# Side-chain changes in a nanobody against a Bacteroidota cupin

A lone tryptophan, the only one in the target, lay in a loop at the site considered here. The target was a cupin from Bacteroidota, and the binder was a nanobody.

Target sequence: MTVTKINIKSTLDSISELWKLKEVGRVNNHRLQMIKLKGEFEMHKHDEGDKLFYVLEGTLFLEFPTKEVEEIKEGECVIVPKSLEQKPFSPDGVSLLILELA

Starting binder: EVQLVESGGGVVQPGGSLRLSCAASGSGFSKLFMYWYRQAAGIERELIATILTSGYTIYVDSVKGRFTISRDNSENTMYLQMNSLRAEDTGLYYCAATWFKNGKFYEYWGQGTLVTVSS

In silico complex, binder last:
């Protein structure tokens, strides 16, 4: 048996490309991923299951079909229920740790 | 290819108003996520206002209530209405835009327009 240790800071520093998911581990049937985002993505949903976003650096915003916006700051996380439409954006950029079904 | 050109900068008294314009050339203006930044002498550019493709707007606290960002897709132009101007608003104002298209991130910058607020 082995223990998987992930250095979040050094792994994040290795990411140079925006909008490209990097899988960093697995926990049961979930994948643990990291990503850097800047700007706006299109409105979308995830029908596979709930998705957790943890903000490592910067600020994430989620715009919903109701036009409401949720602001998630460094050190906060948000759980987006499956099938809920949302548009992620970050004007100054954001780094995320993500947990979702594999 | 998107090109951005700012205009409308100038010298104004404290308490005055200016309207900046950012004209975009190229196709796809309605798809752009657009921003205003400003840069005072000797410091880094700071984001001050953002307008999403949906029309949703975000402002930093220092300009909230005084500045209004807007866009006119028929004119391919973004605007910044600046009211109740203060000396600390002096700086070089840049428009910027981002576009996520076909899995690629694009970022565009104007050259800036100078705003001077002096008594």
């Amino acid at each position: 048996m082995t223990v998987t240790k992930i250095n979040i800071k050094s792994t994040l520093d290795s990411i140079s490309e925006l909008w490209k998911l990097k899988e960093v581990g697995r926990v049961n049937n979930h994948r643990l991923q990291m990503i850097k985002l800047k700007g706006e993505f299109e409105m979308h949903k995830h029908d596979e299951g709930d998705k957790l976003f943890y903000v490592l650096e910067g600020t994430l915003f989620l715009e919903f079909p109701t036009k409401e916006v949720e602001e998630i700051k460094e050190g906060e996380c948000v759980i987006v229920p499956k099938s809920l439409e949302q548009k992620p954006f970050s004007p100054d950029g954001v780094s995320l740790l993500i947990l979702e079904l594999a | 290819e998107v090109q951005l050109v700012e205009s409308g900068g100038g010298v104004v008294q404290p308490g005055g108003s200016l309207r900046l314009s950012c004209a975009a050339s190229g196709s796809g203006f309605s798809k752009l996520f657009m921003y205003w930044y400003r840069q005072a002498a000797g410091i880094e550019r700071e984001l001050i206002a953002t307008i999403l493709t949906s029309g949703y707007t975000i402002y930093v606290d220092s300009v909230k209530g005084r500045f209004t960002i807007s866009r006119d897709n028929s004119e391919n132009t973004m605007y910044l209405q600046m009211n109740s101007l203060r000396a600390e608003d002096t700086g070089l104002y840049y428009c910027a835009a981002t576009w996520f298209k076909n899995g690629k991130f694009y970022e565009y910058w104007g050259q800036g327009t100078l705003v001077t607020v002096s008594s």

All structures were predicted, and every effect came from comparing modelled interfaces, so nothing was measured. Residues were numbered sequentially along each chain, without an antibody scheme. Each step altered the best design so far, and changes were carried forward only where stated.

## Step 1: F33N/F105E

Two binder phenylalanines became polar: F33 in CDR1 and F105 in CDR3. Their contacts were unknown, because the starting design had no reliable placement on the target. The pair probably impaired binding. The variant also lacked a dependable pose, leaving no structural explanation.

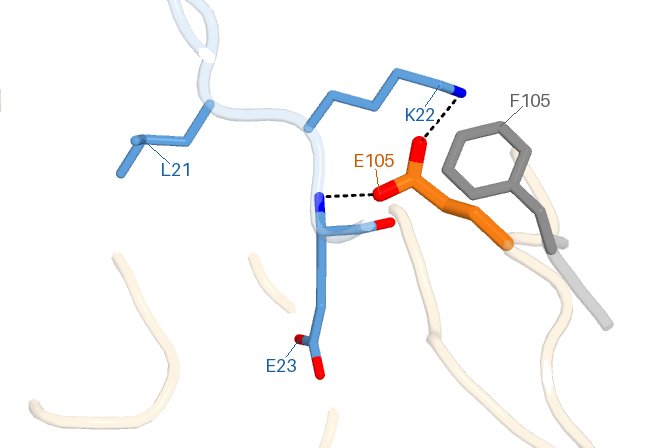
F105E near target L21, K22 and E23, with the old binder laid onto the new pose, the old side chain gray, the new one orange and target residues blue. Here and below, any dashes link polar atoms that lie close in one sampled model; the text follows the consensus of the predictions, so the two can differ.

## Step 2: Y35K

In CDR1, Y35, whose partners were likewise unknown, gave way to a flexible, positively charged lysine. My guess is that this weakened binding. The binder's position remained too uncertain to say why.

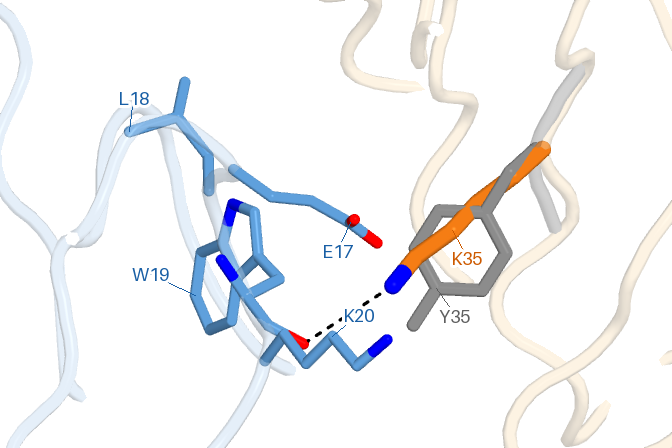
Y35K near target E17, L18, W19 and K20, with the old binder superimposed on the new pose.

## Step 3: F33M

The rigid ring of F33, still without assignable contacts, was replaced by methionine. Predicted affinity increased greatly, and this became the best design so far. The binder now adopted a well-defined pose, with M33 against target G39, E40 and P91. A flexible side chain may have followed these loops more closely than a ring could.

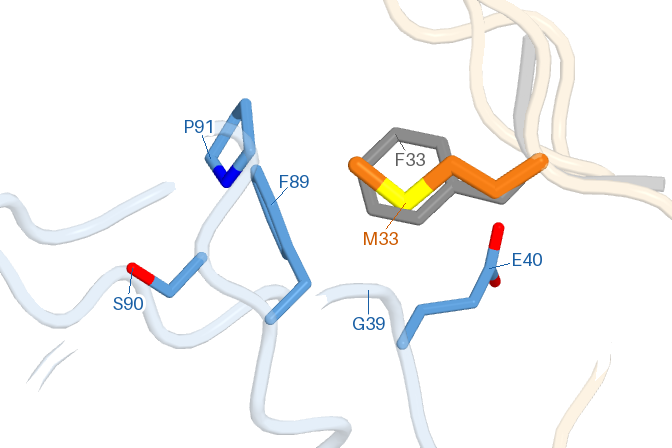
F33M beside target G39, E40, F89 and P91.

## Step 4: S54D/Y56W

Both changes lay in CDR2, where S54 hydrogen-bonded to target E63 and Y56 rested on target V69 and F89. The model suggested that they left affinity far lower than before. No reliable pose remained. Aspartate may have repelled the glutamate, or tryptophan may have been too large, but the effects were not separated.

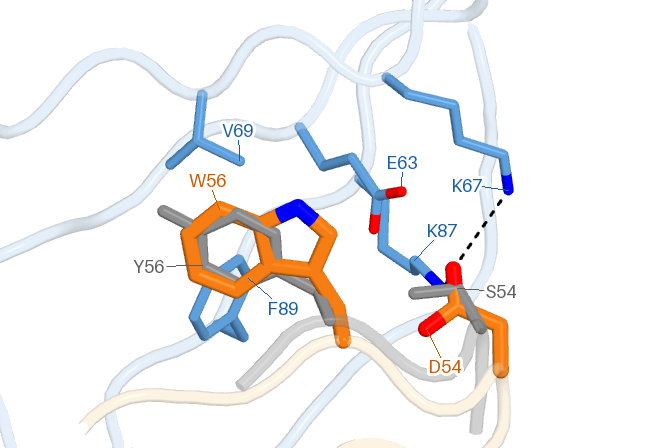
S54D/Y56W among target E63, K67, V69, K87 and F89.

## Step 5: I58F

I58 in CDR2, which lay against target F61 and F89, became phenylalanine. The modelled complex seemed more loosely bound. F58 touched target F61 and P91 but not F89, while binder Y37 gained a hydrogen bond to target K38. Branched isoleucine probably fitted the two target rings better.

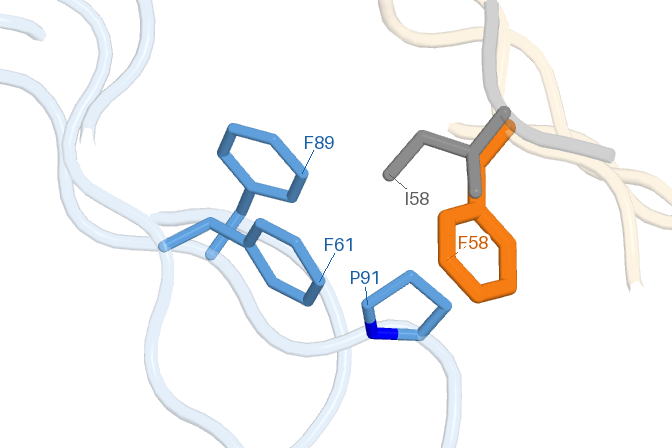
I58F beside target F61, F89 and P91.

## Step 6: L52F

Phenylalanine replaced L52, a CDR2 residue in contact with target E40 and F89. This probably impaired binding severely. F52 met target F89 and P91, and binder I58 lost its contact with F89, suggesting that the larger ring crowded its neighbour.

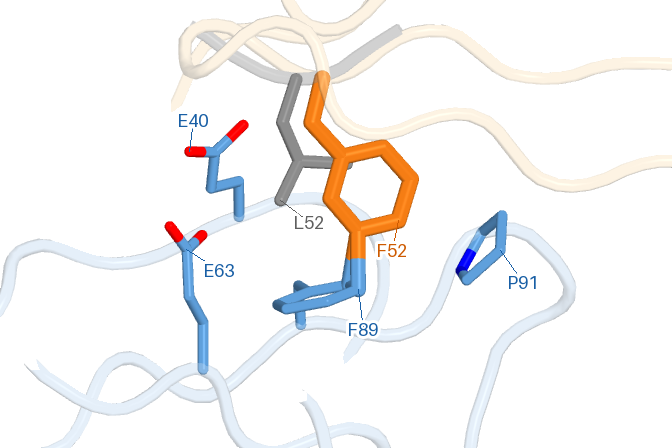
L52F with target E40, E63, F89 and P91.

## Step 7: Y35F

This change removed the hydroxyl from Y35, which leaned on target P91. My guess is that it greatly weakened binding. The binder could no longer be placed with confidence. No hydrogen bond had been seen for that hydroxyl, so the contacts did not explain the loss.

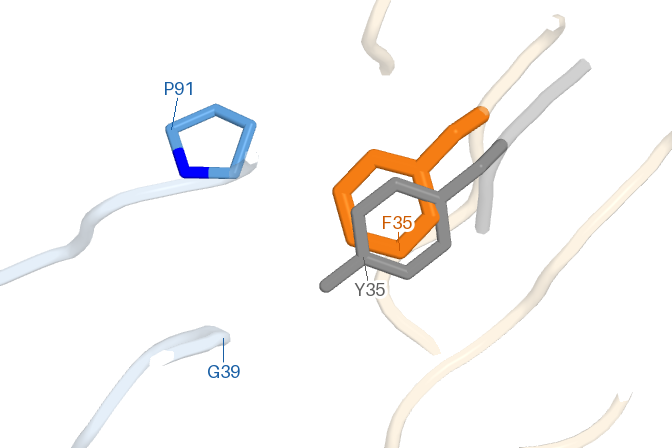
Y35F next to target G39 and P91.

## Step 8: T98N

T98 in CDR3, which only grazed target G39, became asparagine. Relative to the best design so far, computed affinity decreased sharply. N98 merely brushed target K38 and G39, and such faint contacts offered no clear reason.

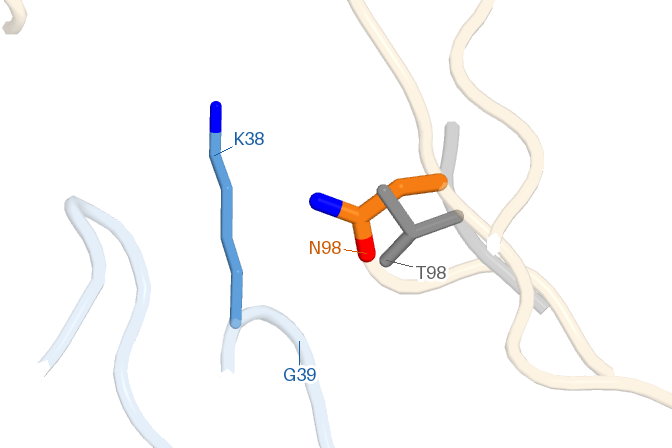
T98N near target K38 and G39.

## Step 9: F100L/K104E

Two CDR3 residues changed: F100, which lay on target W19 and F41, and K104, which had no consistent partner. The model suggested higher affinity than before, and both changes were kept. L100 retained the two aromatic partners, while E104 formed a salt bridge with target K20. Either the compact leucine or the reversed charge could have helped.

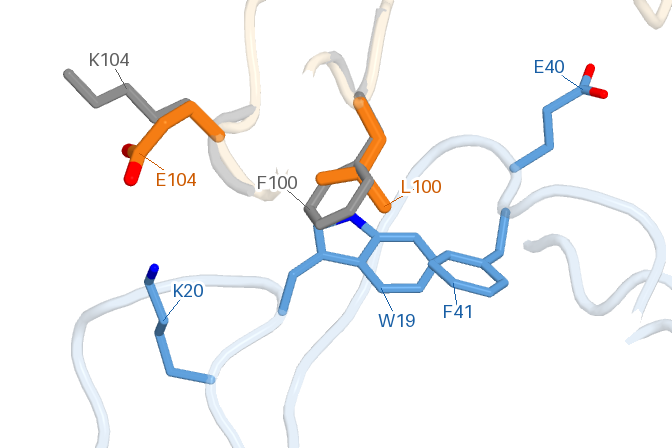
F100L/K104E with target W19, K20, E40 and F41.

## Step 10: Y35W/T53Y

Larger aromatics replaced Y35, which touched target P91, and T53 in CDR2. T53 sat against target E40, made a backbone hydrogen bond to it, and formed further hydrogen bonds to target E40 and K87. The predicted complex seemed much more loosely bound. Its pose became uncertain, perhaps through added bulk at either position or the loss of threonine's bonds.

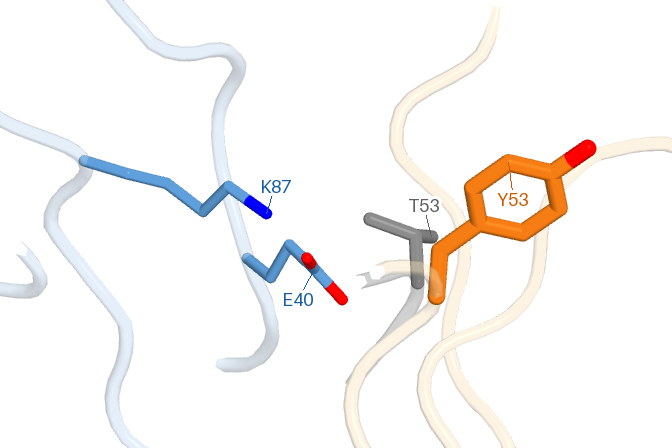
T53Y beside target E40 and K87.

## Step 11: S54Y

S54, the hydrogen-bond partner of target E63, became tyrosine. This probably impaired binding badly. No trustworthy pose emerged. Although tyrosine also offered a hydroxyl, it presumably held that group too far out to stand in for serine.

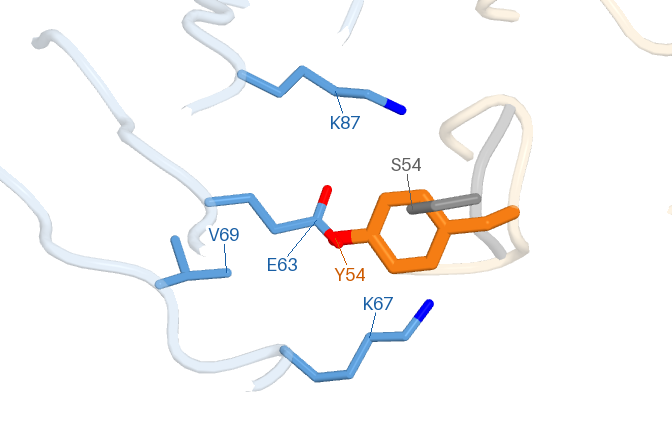
S54Y among target E63, K67, V69 and K87.

## Step 12: T53H

Histidine replaced T53, which linked target E40 and K87. My guess is that binding weakened greatly. H53 kept the packing and backbone bond with E40 but lost the other hydrogen bonds to both target residues. Threonine's short reach apparently placed its hydroxyl well for this charged pair.

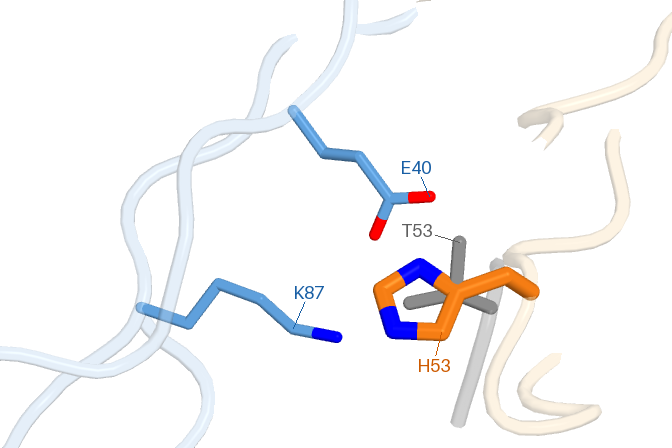
T53H with target E40 and K87.

## Step 13: L52T

L52, lying against target E40 and F89, was shortened to threonine. Predicted affinity increased over the best design so far, and the change was carried forward. T52 touched only target F89, while binder I58 gained contact with target P91. Taken with L52F, this suggested that less bulk here let CDR2 settle more snugly.

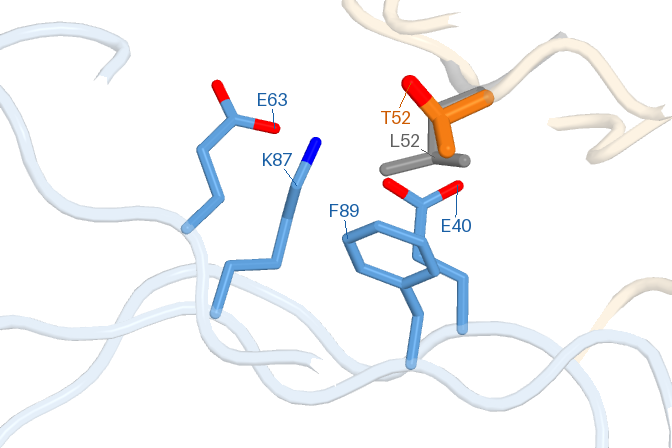
L52T near target E40, E63, K87 and F89.

## Step 14: T50W

T50 in CDR2, which rested on target P91, became tryptophan. The model suggested that this left affinity much lower. W50 still touched the proline, but binder I58 no longer did, so the indole may have displaced neighbouring packing.

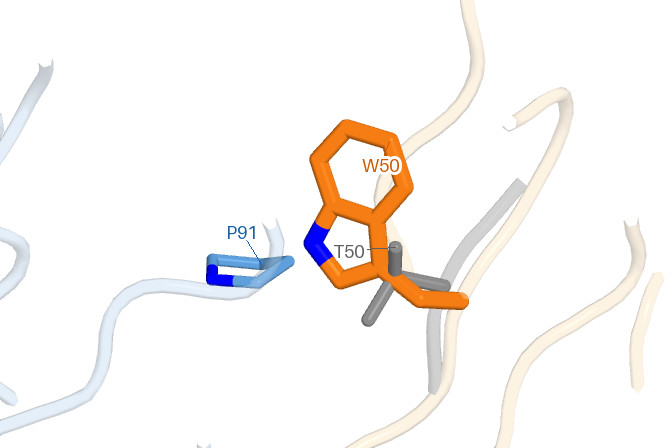
T50W beside target P91.

## Step 15: T98Y

Tyrosine replaced T98, whose only contact was a faint one with target G39. The modelled complex seemed far more loosely bound. Y98 lay against target K38 and hydrogen-bonded to it, while binder E107 lost its salt bridge with that lysine. This was probably a poor trade, although the earlier result with asparagine suggested that threonine's compact shape also mattered.

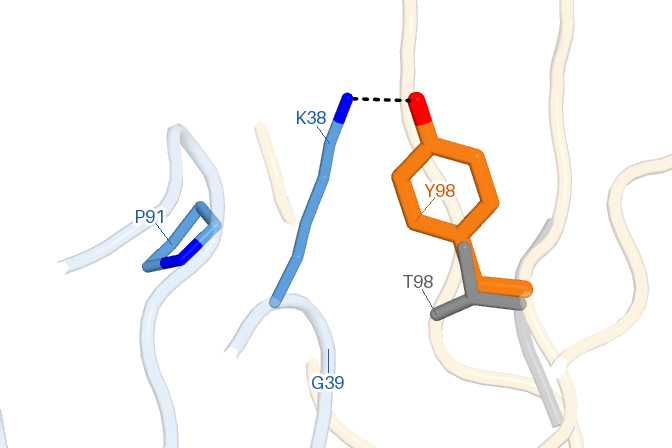
T98Y with target K38, G39 and P91.

## Step 16: L100F/F105G

L100, on target W19 and F41, returned to phenylalanine, and F105, on target L18, W19 and K38, became glycine. The pair probably impaired binding. F100 kept both partners, whereas G105 made no lasting contact. Losing the ring at 105 was a plausible cause, but it was not tested alone.

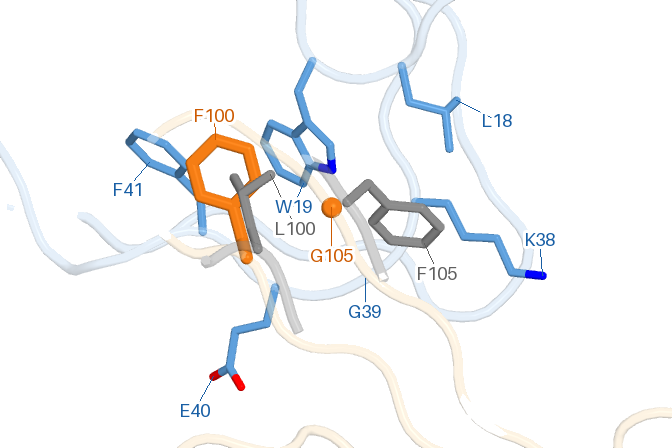
L100F/F105G among target L18, W19, K38 and F41.

## Step 17: Y35M

Methionine took the place of Y35 against target P91. My guess is that binding stayed about the same, and tyrosine was retained. M35 still touched the proline. Binder Y37 gained a hydrogen bond to target D92 and binder T98 settled against target G39, perhaps offsetting the contact lost between binder I58 and target P91. Why methionine was tolerated when phenylalanine was not remained unclear.

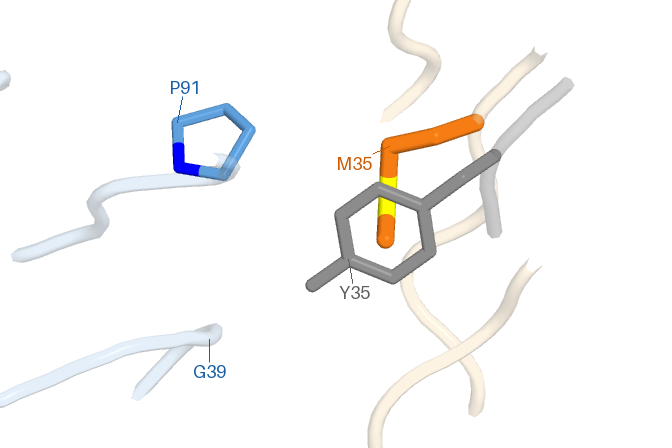
Y35M next to target G39 and P91.

## Step 18: T50Y/L100I

T50, on target P91, became tyrosine, and L100, on target W19 and F41, became isoleucine. Expected affinity decreased steeply from that of the best design so far. Both positions kept their partners and binder E104 regained a salt bridge with target K20, but binder I58 lost target P91. That loss echoed T50W and suggested crowding at 50, though isoleucine could have contributed.

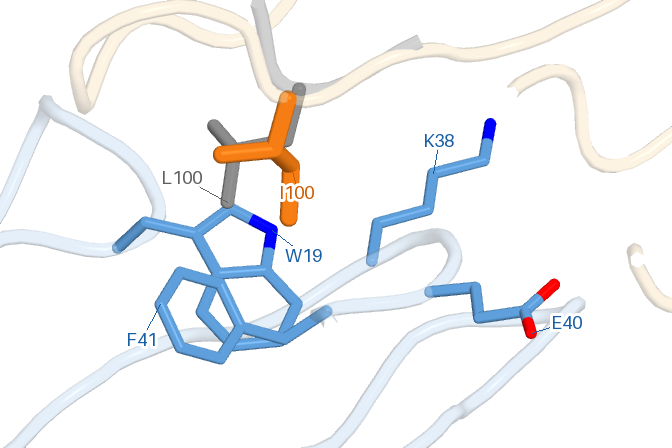
L100I near target W19, K38, E40 and F41.

## The resulting design: F33M/L52T/F100L/K104E

The best design overall came from step 13. It had a confidently modelled interface and was predicted to bind far better than the start.

Final binder: EVQLVESGGGVVQPGGSLRLSCAASGSGFSKLMMYWYRQAAGIERELIATITTSGYTIYVDSVKGRFTISRDNSENTMYLQMNSLRAEDTGLYYCAATWLKNGEFYEYWGQGTLVTVSS

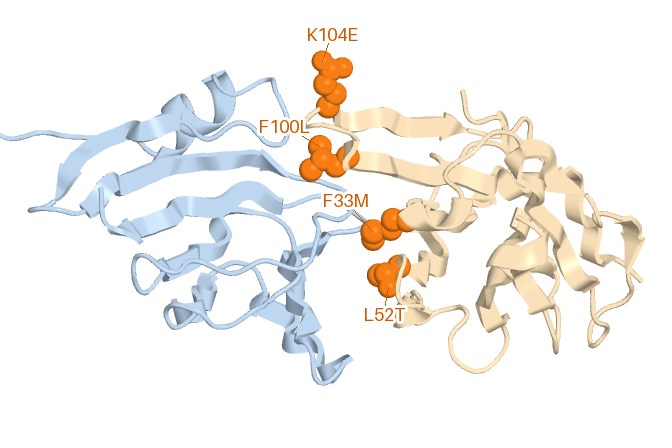
The whole final complex, with the target pale blue, the binder pale orange and side chains that differ from the start as orange spheres.

## What this target wanted from a binder

The predictions favored closely fitted packing around target P91 and F89. Binder M33, Y35, framework L47, T50 and I58 surrounded the proline, while M33, T52, Y56 and I58 covered the phenylalanine. Flexible methionine was preferred at 33, small threonines at 50 and 52, and isoleucine at 58. Position 35 accepted tyrosine or methionine.

At the polar edge, they favored short hydroxyl side chains: binder T53 for target E40 and K87, and binder S54 for target E63. In CDR3, they favored compact T98, hydrophobic L100 and F105 against target W19, and acidic E107 paired with target K38. Binder E104 was never tested alone, and its salt bridge was not a steady feature of the final interface.

The main thing to avoid was extra bulk. Every variant that put a new or larger ring at binder position 50, 52, 53, 54, 56, 58 or 98 was predicted to bind less well, even when the ring made contacts of its own.